# Shaping a minibinder to the surface of RecO

The surface that this binder covers is built mostly from helices, where nonpolar side chains lie among charged ones, and it extends onto neighbouring strands and loops. It belongs to the DNA repair protein RecO from Candidatus Gottesmanbacteria. The binder is a 72-residue miniprotein that meets it with three helices and their adjoining loops.

Target sequence: MQKTYKTEVIIIKTFDMGETDRRLTVFSRRLGKLIVIAKGVRKINSRRAPYLDLFSHLTLFLSRGRTFDIITDVAPLNVFSKIRENLPSIAVAFHMAELTDRLLPERFPQLQIFSRLLHDLIILNSVKNAQLKALCDNYGLFLLWELGYLPPATVLTGSKLDRFLEEVMEKKIESSRLLTKLS

Starting binder sequence: MSRKEIYKDIMKELKKKGKKKYSKKELKKIQKSLKYFFFNSFGEDLDDDIDDDDYDPDIDPPRVLYDLFFGD

Modelled complex:
Amino acid sequence: MQKTYKTEVIIIKTFDMGETDRRLTVFSRRLGKLIVIAKGVRKINSRRAPYLDLFSHLTLFLSRGRTFDIITDVAPLNVFSKIRENLPSIAVAFHMAELTDRLLPERFPQLQIFSRLLHDLIILNSVKNAQLKALCDNYGLFLLWELGYLPPATVLTGSKLDRFLEEVMEKKIESSRLLTKLS
Amino acid sequence: MSRKEIYKDIMKELKKKGKKKYSKKELKKIQKSLKYFFFNSFGEDLDDDIDDDDYDPDIDPPRVLYDLFFGD
């Protein structure tokens, strides 16, 4: 078993740990959703801090740990800087990341969803306000289709889509809690 | 835009648009929850002013942010 590996990822969630570290939820092209640790990234002299942030597309170099794998190096591919110049774009990106985080099982590869998220982030990085709601809704529908919550020809729009996504996310959380209680 | 500038602009939009949707009491809760969520998610400048008491499991900050711009 190799102790180190690399993988292409998109960062979909961050959480500060202690004084200098950051926990990242990443969506790996090859490995699915995983939680990894960026040590020292919050230090004032960190070279990695500009890249280890939400929505970044990058290659991560990782060392296997007991609970979580540890980032040893990064190679940035796209940080999508224009998203951060527009508040509605930030809101869409947060929402897409939240949907991805909540709906994807941990360590469950989904190449088609990875490719779609990357494609939509590229569009989001260049598109202005008029198309943002449609982009986000269509991403949510794609997730539901690919994960089997809706048949592929089924379309929900507006508040119906929003309610369905919320119900799916709620039901998944409750199933996880039940399994924890039975173990 | 820096993360502090984004946070300030989000809070301004929440105050502006939130008056129509939320009571003053609800708006205060949402502002605290968004502050907690935003600084944890971006990981920058988490001060002593942010603690676990500001977390409210009934508030979904990504959804609130999305609804500010696209809700109806």
């Amino acid at each position: 078993m190799q102790k180190t590996y690399k993988t292409e990822v998109i960062i979909i969630k961050t959480f500060d740990m202690g004084e200098t570290d950051r926990r990242l939820t990443v969506f790996s092209r090859r490995l699915g959703k995983l939680i990894v640790i960026a040590k020292g990234v919050r230090k004032i002299n960190s070279r990695r801090a500009p890249y280890l942030d939400l929505f970044s597309h990058l290659t991560l170099f990782l060392s296997r740990g007991r609970t979580f794998d540890i980032i040893t190096d990064v190679a940035p591919l796209n940080v999508f800087s224009k998203i951060r110049e527009n508040l509605p774009s930030i809101a869409v990106a947060f929402h897409m990341a939240e949907l991805t985080d909540r709906l994807l099982p941990e360590r469950f590869p989904q190449l088609q969803i990875f490719s779609r998220l990357l494609h939509d982030l590229i569009i989001l990085n260049s598109v202005k306000n008029a198309q943002l709601k449609a982009l986000c809704d269509n991403y949510g529908l794609f997730l539901l289709w690919e994960l089997g919550y809706l048949p592929p020809a089924t379309v929900l729009t507006g508040s119906k889509l929003d309610r369905f996504l919320e119900e799916v996310m709620e039901k998944k959380i409750e199933s996880s809690r039940l399994l924890t209680k039975l173990s | 835009m820096s993360r502090k500038e984004i946070y300030k602009d989000i809070m301004k939009e929440l105050k502006k648009k939130g008056k129509k949707k939320y009571s003053k009491k609800e708006l205060k809760k949402i502002q605290k929850s968004l502050k907690y969520f935003f600084f944890n998610s971006f990981g920058e400048d988490l001060d002593d002013d942010i603690d676990d008491d500001d977390y409210d499991p009934d508030i979904d900050p990504p959804r609130v942010l999305y609804d500010l711009f696209f809700g109806d």

Every structure and binding outcome described here is a computational prediction, not a measurement. Each mutant is compared with the reference, meaning the best design up to that point, which is initially the starting binder.

## Helix 2 beside the target's strands

The binder mutation Asn40→Tyr leaves predicted binding about where it was. Asn40, in helix 2, rests against the target's Phe15, whereas the tyrosine only grazes Phe15 and its neighbour Asp16. An aromatic ring near another might seem a natural match, but the model shows little packing between them. Asparagine stays.

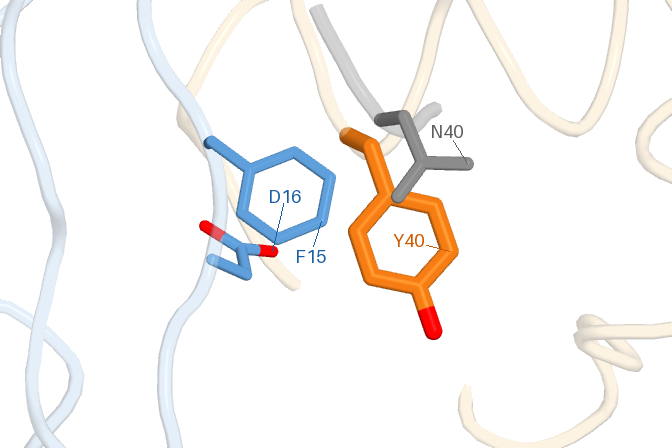
Asn40→Tyr, with the old side chain in gray, the new one in orange and the target's Phe15 and Asp16 in blue. Throughout, dashed lines are the polar contacts of just the one model drawn; some don't hold up in repeat predictions, and the text doesn't count them.

## The aromatic end of helix 3

Phe69→Ala has no appreciable effect on the predicted stability of the complex. The phenylalanine lies across the target's Leu87, Pro88 and Ala91, which alanine can scarcely reach. The binder shifts, however, bringing its Phe42 against the target's Phe55 and letting its Asn40 backbone hydrogen-bond to the target's Thr14. These contacts may offset the missing ring. The reference is unchanged.

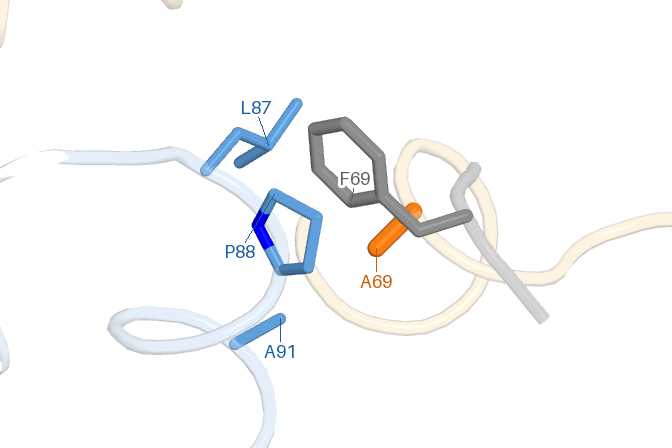
Phe69→Ala beside the target's Leu87, Pro88 and Ala91.

One position along, Phe70→Thr is also predicted to be roughly neutral. Phe70 contacts the target's Pro88, Val92, Leu132 and Lys133, and threonine retains only a light touch on Val92 and Leu132. Meanwhile the binder's Tyr66 picks up packing and hydrogen bonding with Lys133, so a neighbour may be making up the loss. Phe70 is retained.

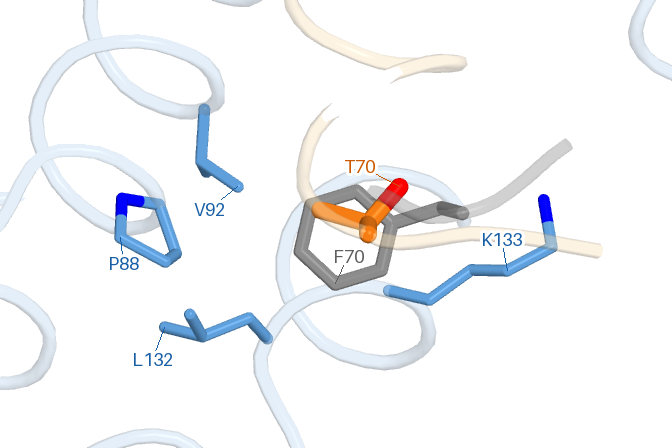
Phe70→Thr among the target's Pro88, Val92, Leu132 and Lys133.

## The contact face of helix 1

Arg3→Asn is predicted to improve binding. The binder's arginine forms a salt bridge with the target's Asp53, but also brings its positive charge close to the target's Arg22. Asparagine instead hydrogen-bonds to the target's Asp53 and Arg84. A neutral polar group probably suits this patch of mixed charge because it can engage both acidic and basic residues without being repelled by either. This mutant becomes the reference.

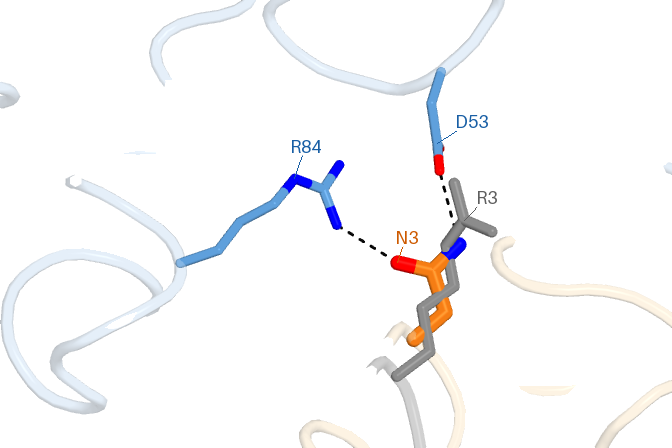
Arg3→Asn with the target's Asp53 and Arg84.

Further along helix 1, Ile10→Phe is predicted to stabilize the complex greatly. Isoleucine packs only against the target's Leu87, while phenylalanine reaches Ile90 and Ala91 as well. Covering more of this nonpolar patch, and so shielding it from water, is the likely source of the gain. Elsewhere, the binder's Ser41 backbone gains a hydrogen bond to the target's Arg22, while its Asn3 and Leu65 let go of the target's Asp53 and Ala91, respectively. Phe10 joins Asn3 in the reference.

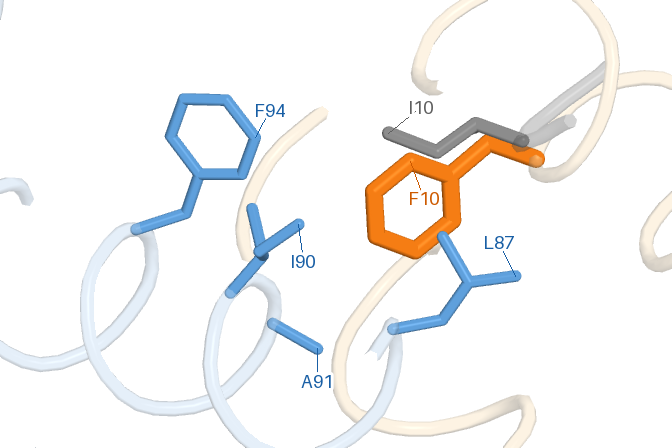
Ile10→Phe facing the target's Leu87, Ile90, Ala91 and Phe94.

## From helix 2 through the acidic loop

With Asp60→Asn, predicted binding hardly moves. In the loop leading to helix 3, Asp60 sits near the like charge of the target's Glu98 while forming a salt bridge with the target's Arg102. Asparagine hydrogen-bonds to Glu98 but gives up the bridge, and the effects plausibly cancel. Removing a charge removes its attractions along with its repulsions. The mutation is not kept.

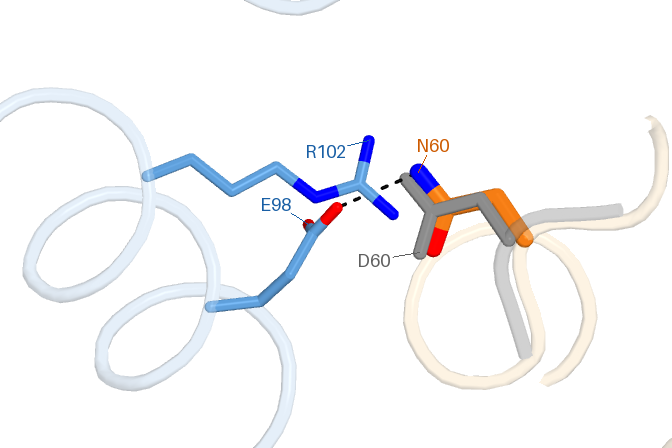
Asp60→Asn near the target's Glu98 and Arg102.

The charge reversal Glu44→Lys is predicted neither to improve nor to impair binding. Glu44, in the loop just after helix 2, only brushes the target's Asp16. Lys44 hydrogen-bonds through its backbone to Asp16 and through its side chain to the backbone of the target's Gly18. It also lies against the target's Arg42, where repulsion between positive charges may consume the benefit of the new bonds. The reference keeps glutamate.

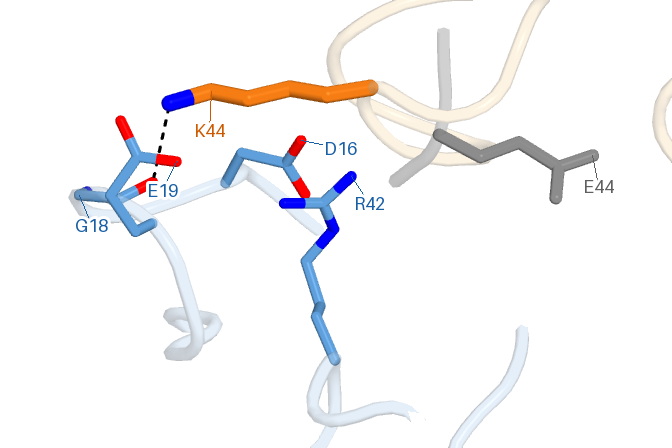
Glu44→Lys with the target's Asp16, Gly18, Glu19 and Arg42.

Ser41→Asp is predicted to destabilize the complex. Near the end of helix 2, the backbone of Ser41 hydrogen-bonds to the target's Thr14 and Arg22. Aspartate makes no lasting contact with RecO, and the binder's adjacent Phe42 comes away from the target's Phe94. The larger, charged side chain may keep this turn of the helix from seating closely, which would explain how a side-chain change breaks backbone bonds. Serine stays.

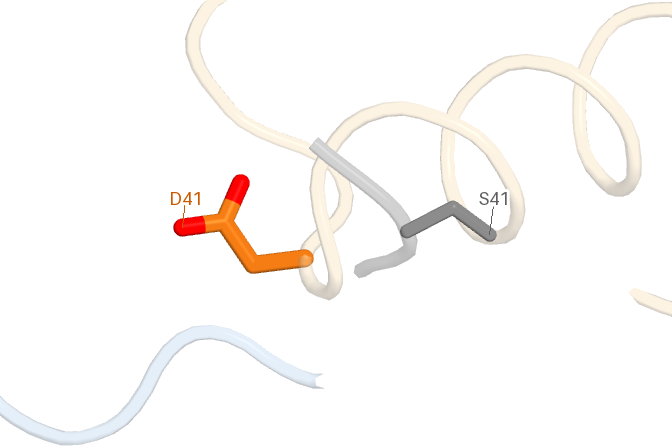
Ser41→Asp, with the old binder overlaid on the new pose and no target residue near enough to draw.

For Gly43→Val, the prediction is impaired binding. Gly43 immediately follows helix 2 and lightly touches the target's Asp16 and Arg22. Valine has no consistent target contact, and its neighbours suffer too: Ser41 loses its backbone bonds to the target's Thr14 and Arg22, and Phe42 leaves the target's Phe94. Glycine at a helix exit often adopts backbone angles that are costly for other residues, and that may be its role here. Valine is set aside.

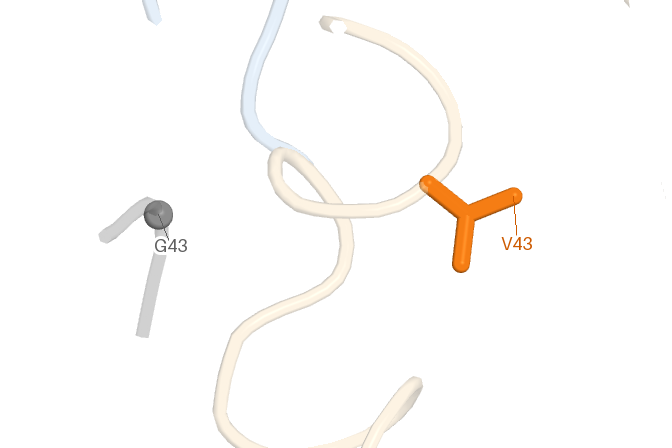
Gly43→Val, with the old binder superimposed on the new pose and no target residue within drawing range.

## Helix 1 beside the target's Arg84 and Ile90

Ile6→Phe is predicted to impair binding severely. Both side chains pack against the target's Arg84 and Ile90, so the local contacts do not explain the result. Further off, the binder's Phe42 gains contact with the target's Leu54, while its Ser41 and Phe70 lose their hold on the target's Arg22 and Pro88, respectively. Perhaps the ring is too bulky here and disturbs the wider fit. The same substitution reaches new partners at position 10 but none at position 6, where isoleucine remains.

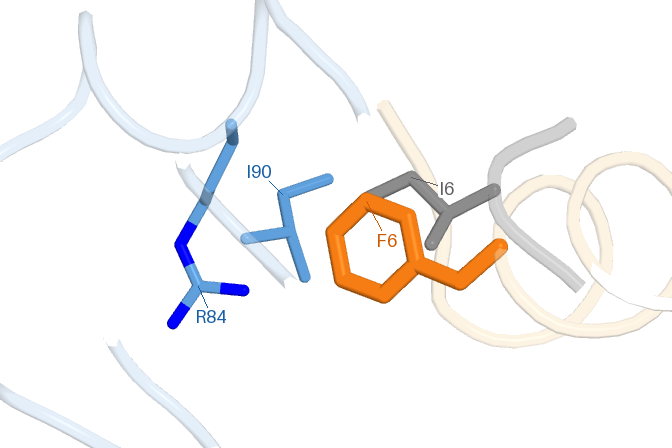
Ile6→Phe against the target's Arg84 and Ile90.

## The polar margins of the interface

Asn40→Ser gives a complex of about the same predicted stability. In the current reference, Asn40 rests on the target's Phe15, and its backbone hydrogen-bonds to the target's Thr14 and Arg22. Serine keeps the Phe15 contact and instead bonds backbone to backbone with the target's Asp16. One polar arrangement seems to substitute for another, even though the binder's Ser41 loses its bond to Arg22. The reference stands.

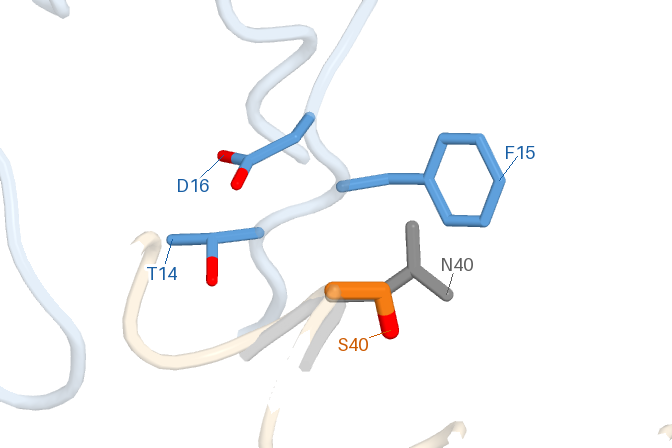
Asn40→Ser alongside the target's Thr14, Phe15 and Asp16.

The mutation Gly43→Trp is predicted to destabilize the complex. For all its size, tryptophan merely skims the target's Asp16, Arg22 and Arg42, adding little to glycine's light contacts. The bond from the binder's Ser41 to Arg22 disappears, but neutral mutants lose it too, so that is unlikely to be the whole cause. Taken together, valine and tryptophan suggest that this turn needs glycine's small size or backbone freedom. Gly43 is kept.

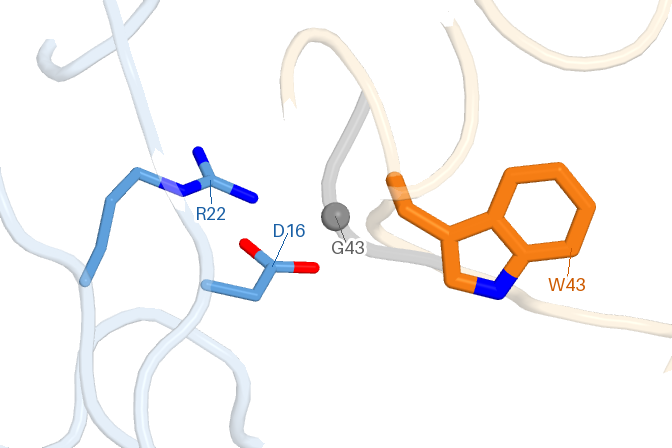
Gly43→Trp near the target's Asp16 and Arg22.

Asp58→Glu makes essentially no difference to predicted binding. Neither residue holds a steady contact with RecO from this loop position. Lengthening the side chain by one methylene group preserves its charge and apparently brings no partner within useful reach, so aspartate stays.

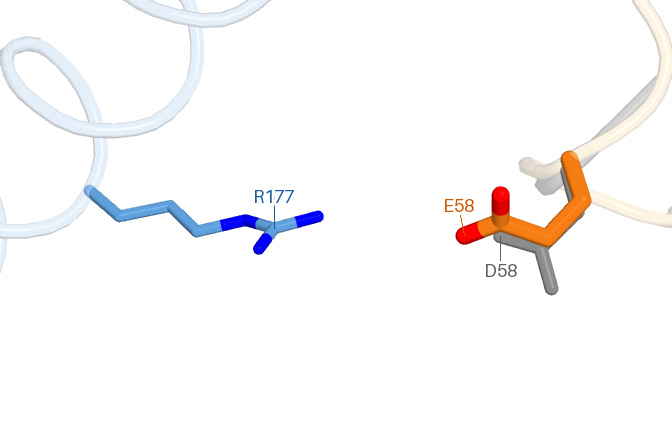
Asp58→Glu, shown with the target's Arg177.

## Helix 1 over the target's Leu87

Phe10→Asn is predicted to destabilize the complex sharply. Asparagine still touches the target's Leu87 and adds a hydrogen bond to the backbone of the target's Arg84, but it gives up the ring's packing on Ile90 and Ala91. The binder's Ile6 also slips off Ile90, and its Asp9 off Leu87. Phenylalanine thus ranks above both isoleucine and asparagine, suggesting that nonpolar coverage matters more here than an added hydrogen bond. Phe10 remains.

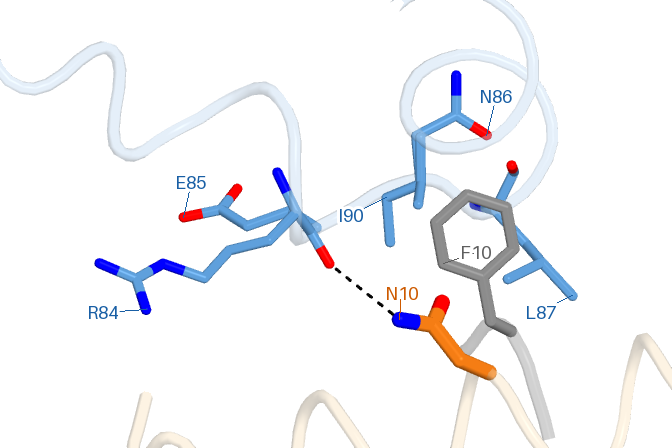
Phe10→Asn, with the old binder overlaid on the new pose, beside the target's Arg84, Glu85, Asn86, Leu87 and Ile90.

## Helix 2 between the target's strands and Phe94

Ser41→Lys is predicted to impair binding. Lysine reaches the target's Leu54, but the backbone hydrogen bonds that serine makes to the target's Thr14 and Arg22 are gone. Since aspartate also loses these bonds and fares worse, the sign of the charge is unlikely to be the issue. A small, uncharged residue probably lets the backbone approach most easily, and the reference keeps serine.

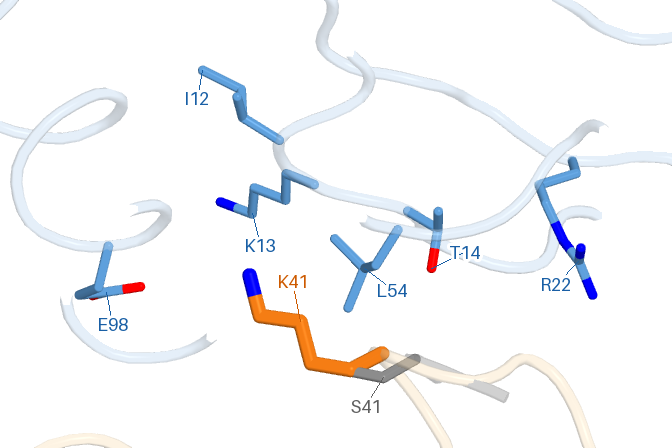
Ser41→Lys amid target residues including Thr14, Arg22, Leu54 and Glu98.

Phe39→Lys is predicted to stabilize the complex. The phenylalanine makes only glancing contact with the target's Asp16, a poor partner for a nonpolar ring. Lysine forms a salt bridge with that aspartate. It also comes near the target's positively charged Arg42, but the attraction appears to outweigh the repulsion. Lys39 is carried forward with Asn3 and Phe10.

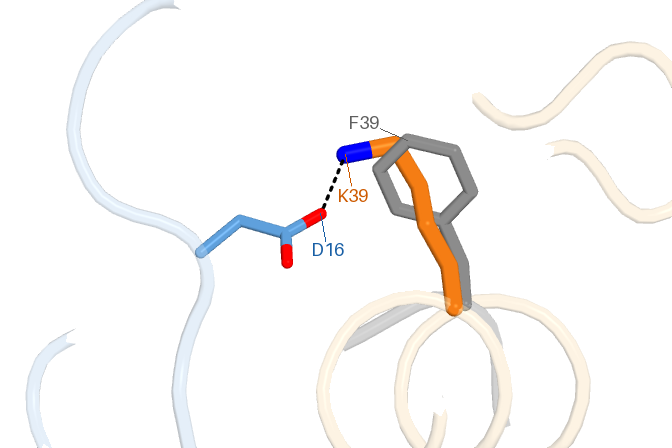
Phe39→Lys next to the target's Asp16.

At the adjacent position, Phe38→Asp is predicted to impair binding by a wide margin. Phe38 packs against the target's Phe94, while aspartate finds no steady partner. The binder moves on the surface: its Phe10 leaves the target's Ile90 and Ala91, and its Lys39 loses the bridge to the target's Asp16. New packing by the binder's Glu13 and Leu65 evidently does not compensate. The ring at position 38 seems to help position the whole binder, and it is retained.

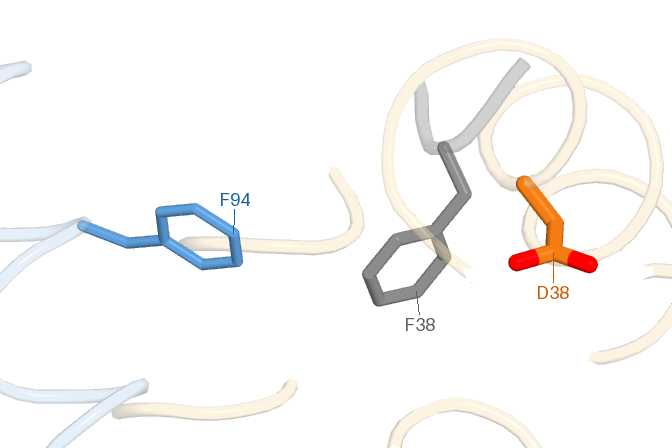
Phe38→Asp with the target's Phe94.

Phe37→Asn is predicted to destabilize the complex greatly. Phe37 also lies against the target's Phe94, and asparagine holds no contact in its place. The binder's Phe38 then loses Phe94 as well, and its Lys39 parts from the target's Asp16. Because asparagine is neutral, the likely cause is lost nonpolar packing, with the neighbouring rings supporting each other in the reference. Phe37 stays.

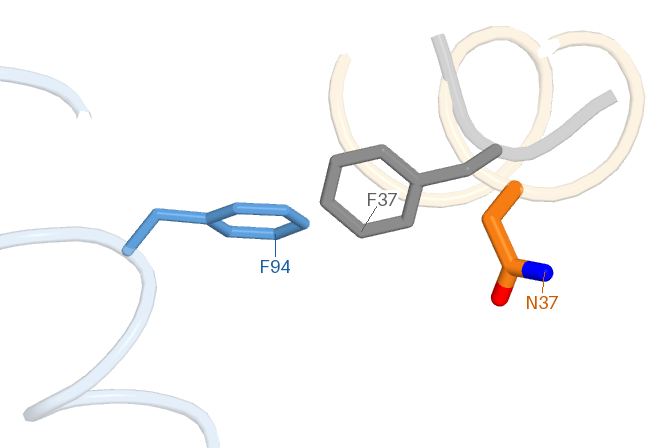
Phe37→Asn with the target's Phe94.

## The interface as a whole

The best design of the series combines Arg3→Asn, Ile10→Phe and Phe39→Lys, which together are predicted to improve binding greatly over the starting binder.

Final binder sequence: MSNKEIYKDFMKELKKKGKKKYSKKELKKIQKSLKYFFKNSFGEDLDDDIDDDDYDPDIDPPRVLYDLFFGD

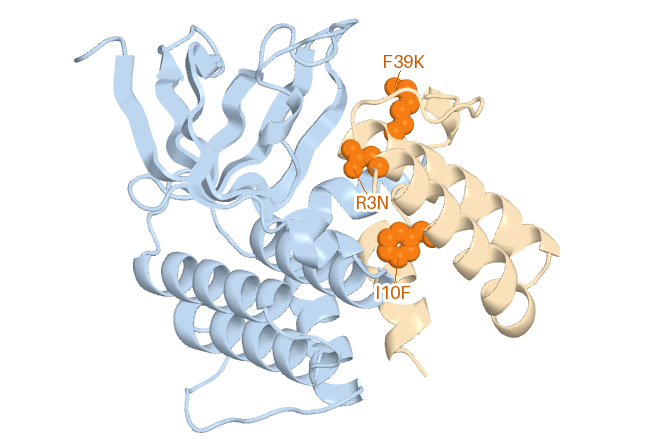
The final complex, with RecO in pale blue, the binder in pale orange and the side chains that differ from the start as orange spheres.

The predictions favor a binder that covers RecO's nonpolar Leu87, Ile90, Ala91 and Phe94 with well-fitted side chains from helices 1 and 2. That means phenylalanine at binder positions 10, 37 and 38, and the smaller isoleucine at position 6. Helix 3 adds further packing, although either Phe69 or Phe70 can be replaced singly, by alanine and threonine respectively, at little predicted cost.

Around this core, the models prefer a neutral hydrogen-bonding residue at binder position 3 and a positive one at position 39, facing the target's Asp16. They also favor the small Ser41 and Gly43 where the binder's backbone approaches the target's Thr14 and Arg22. Binder positions 40, 44, 58 and 60 tolerate the mutations tried. The changes to avoid, on these predictions, are polar replacements for the rings at 10, 37 and 38, an aromatic ring at 6, a larger charged side chain at 41 and added bulk at 43.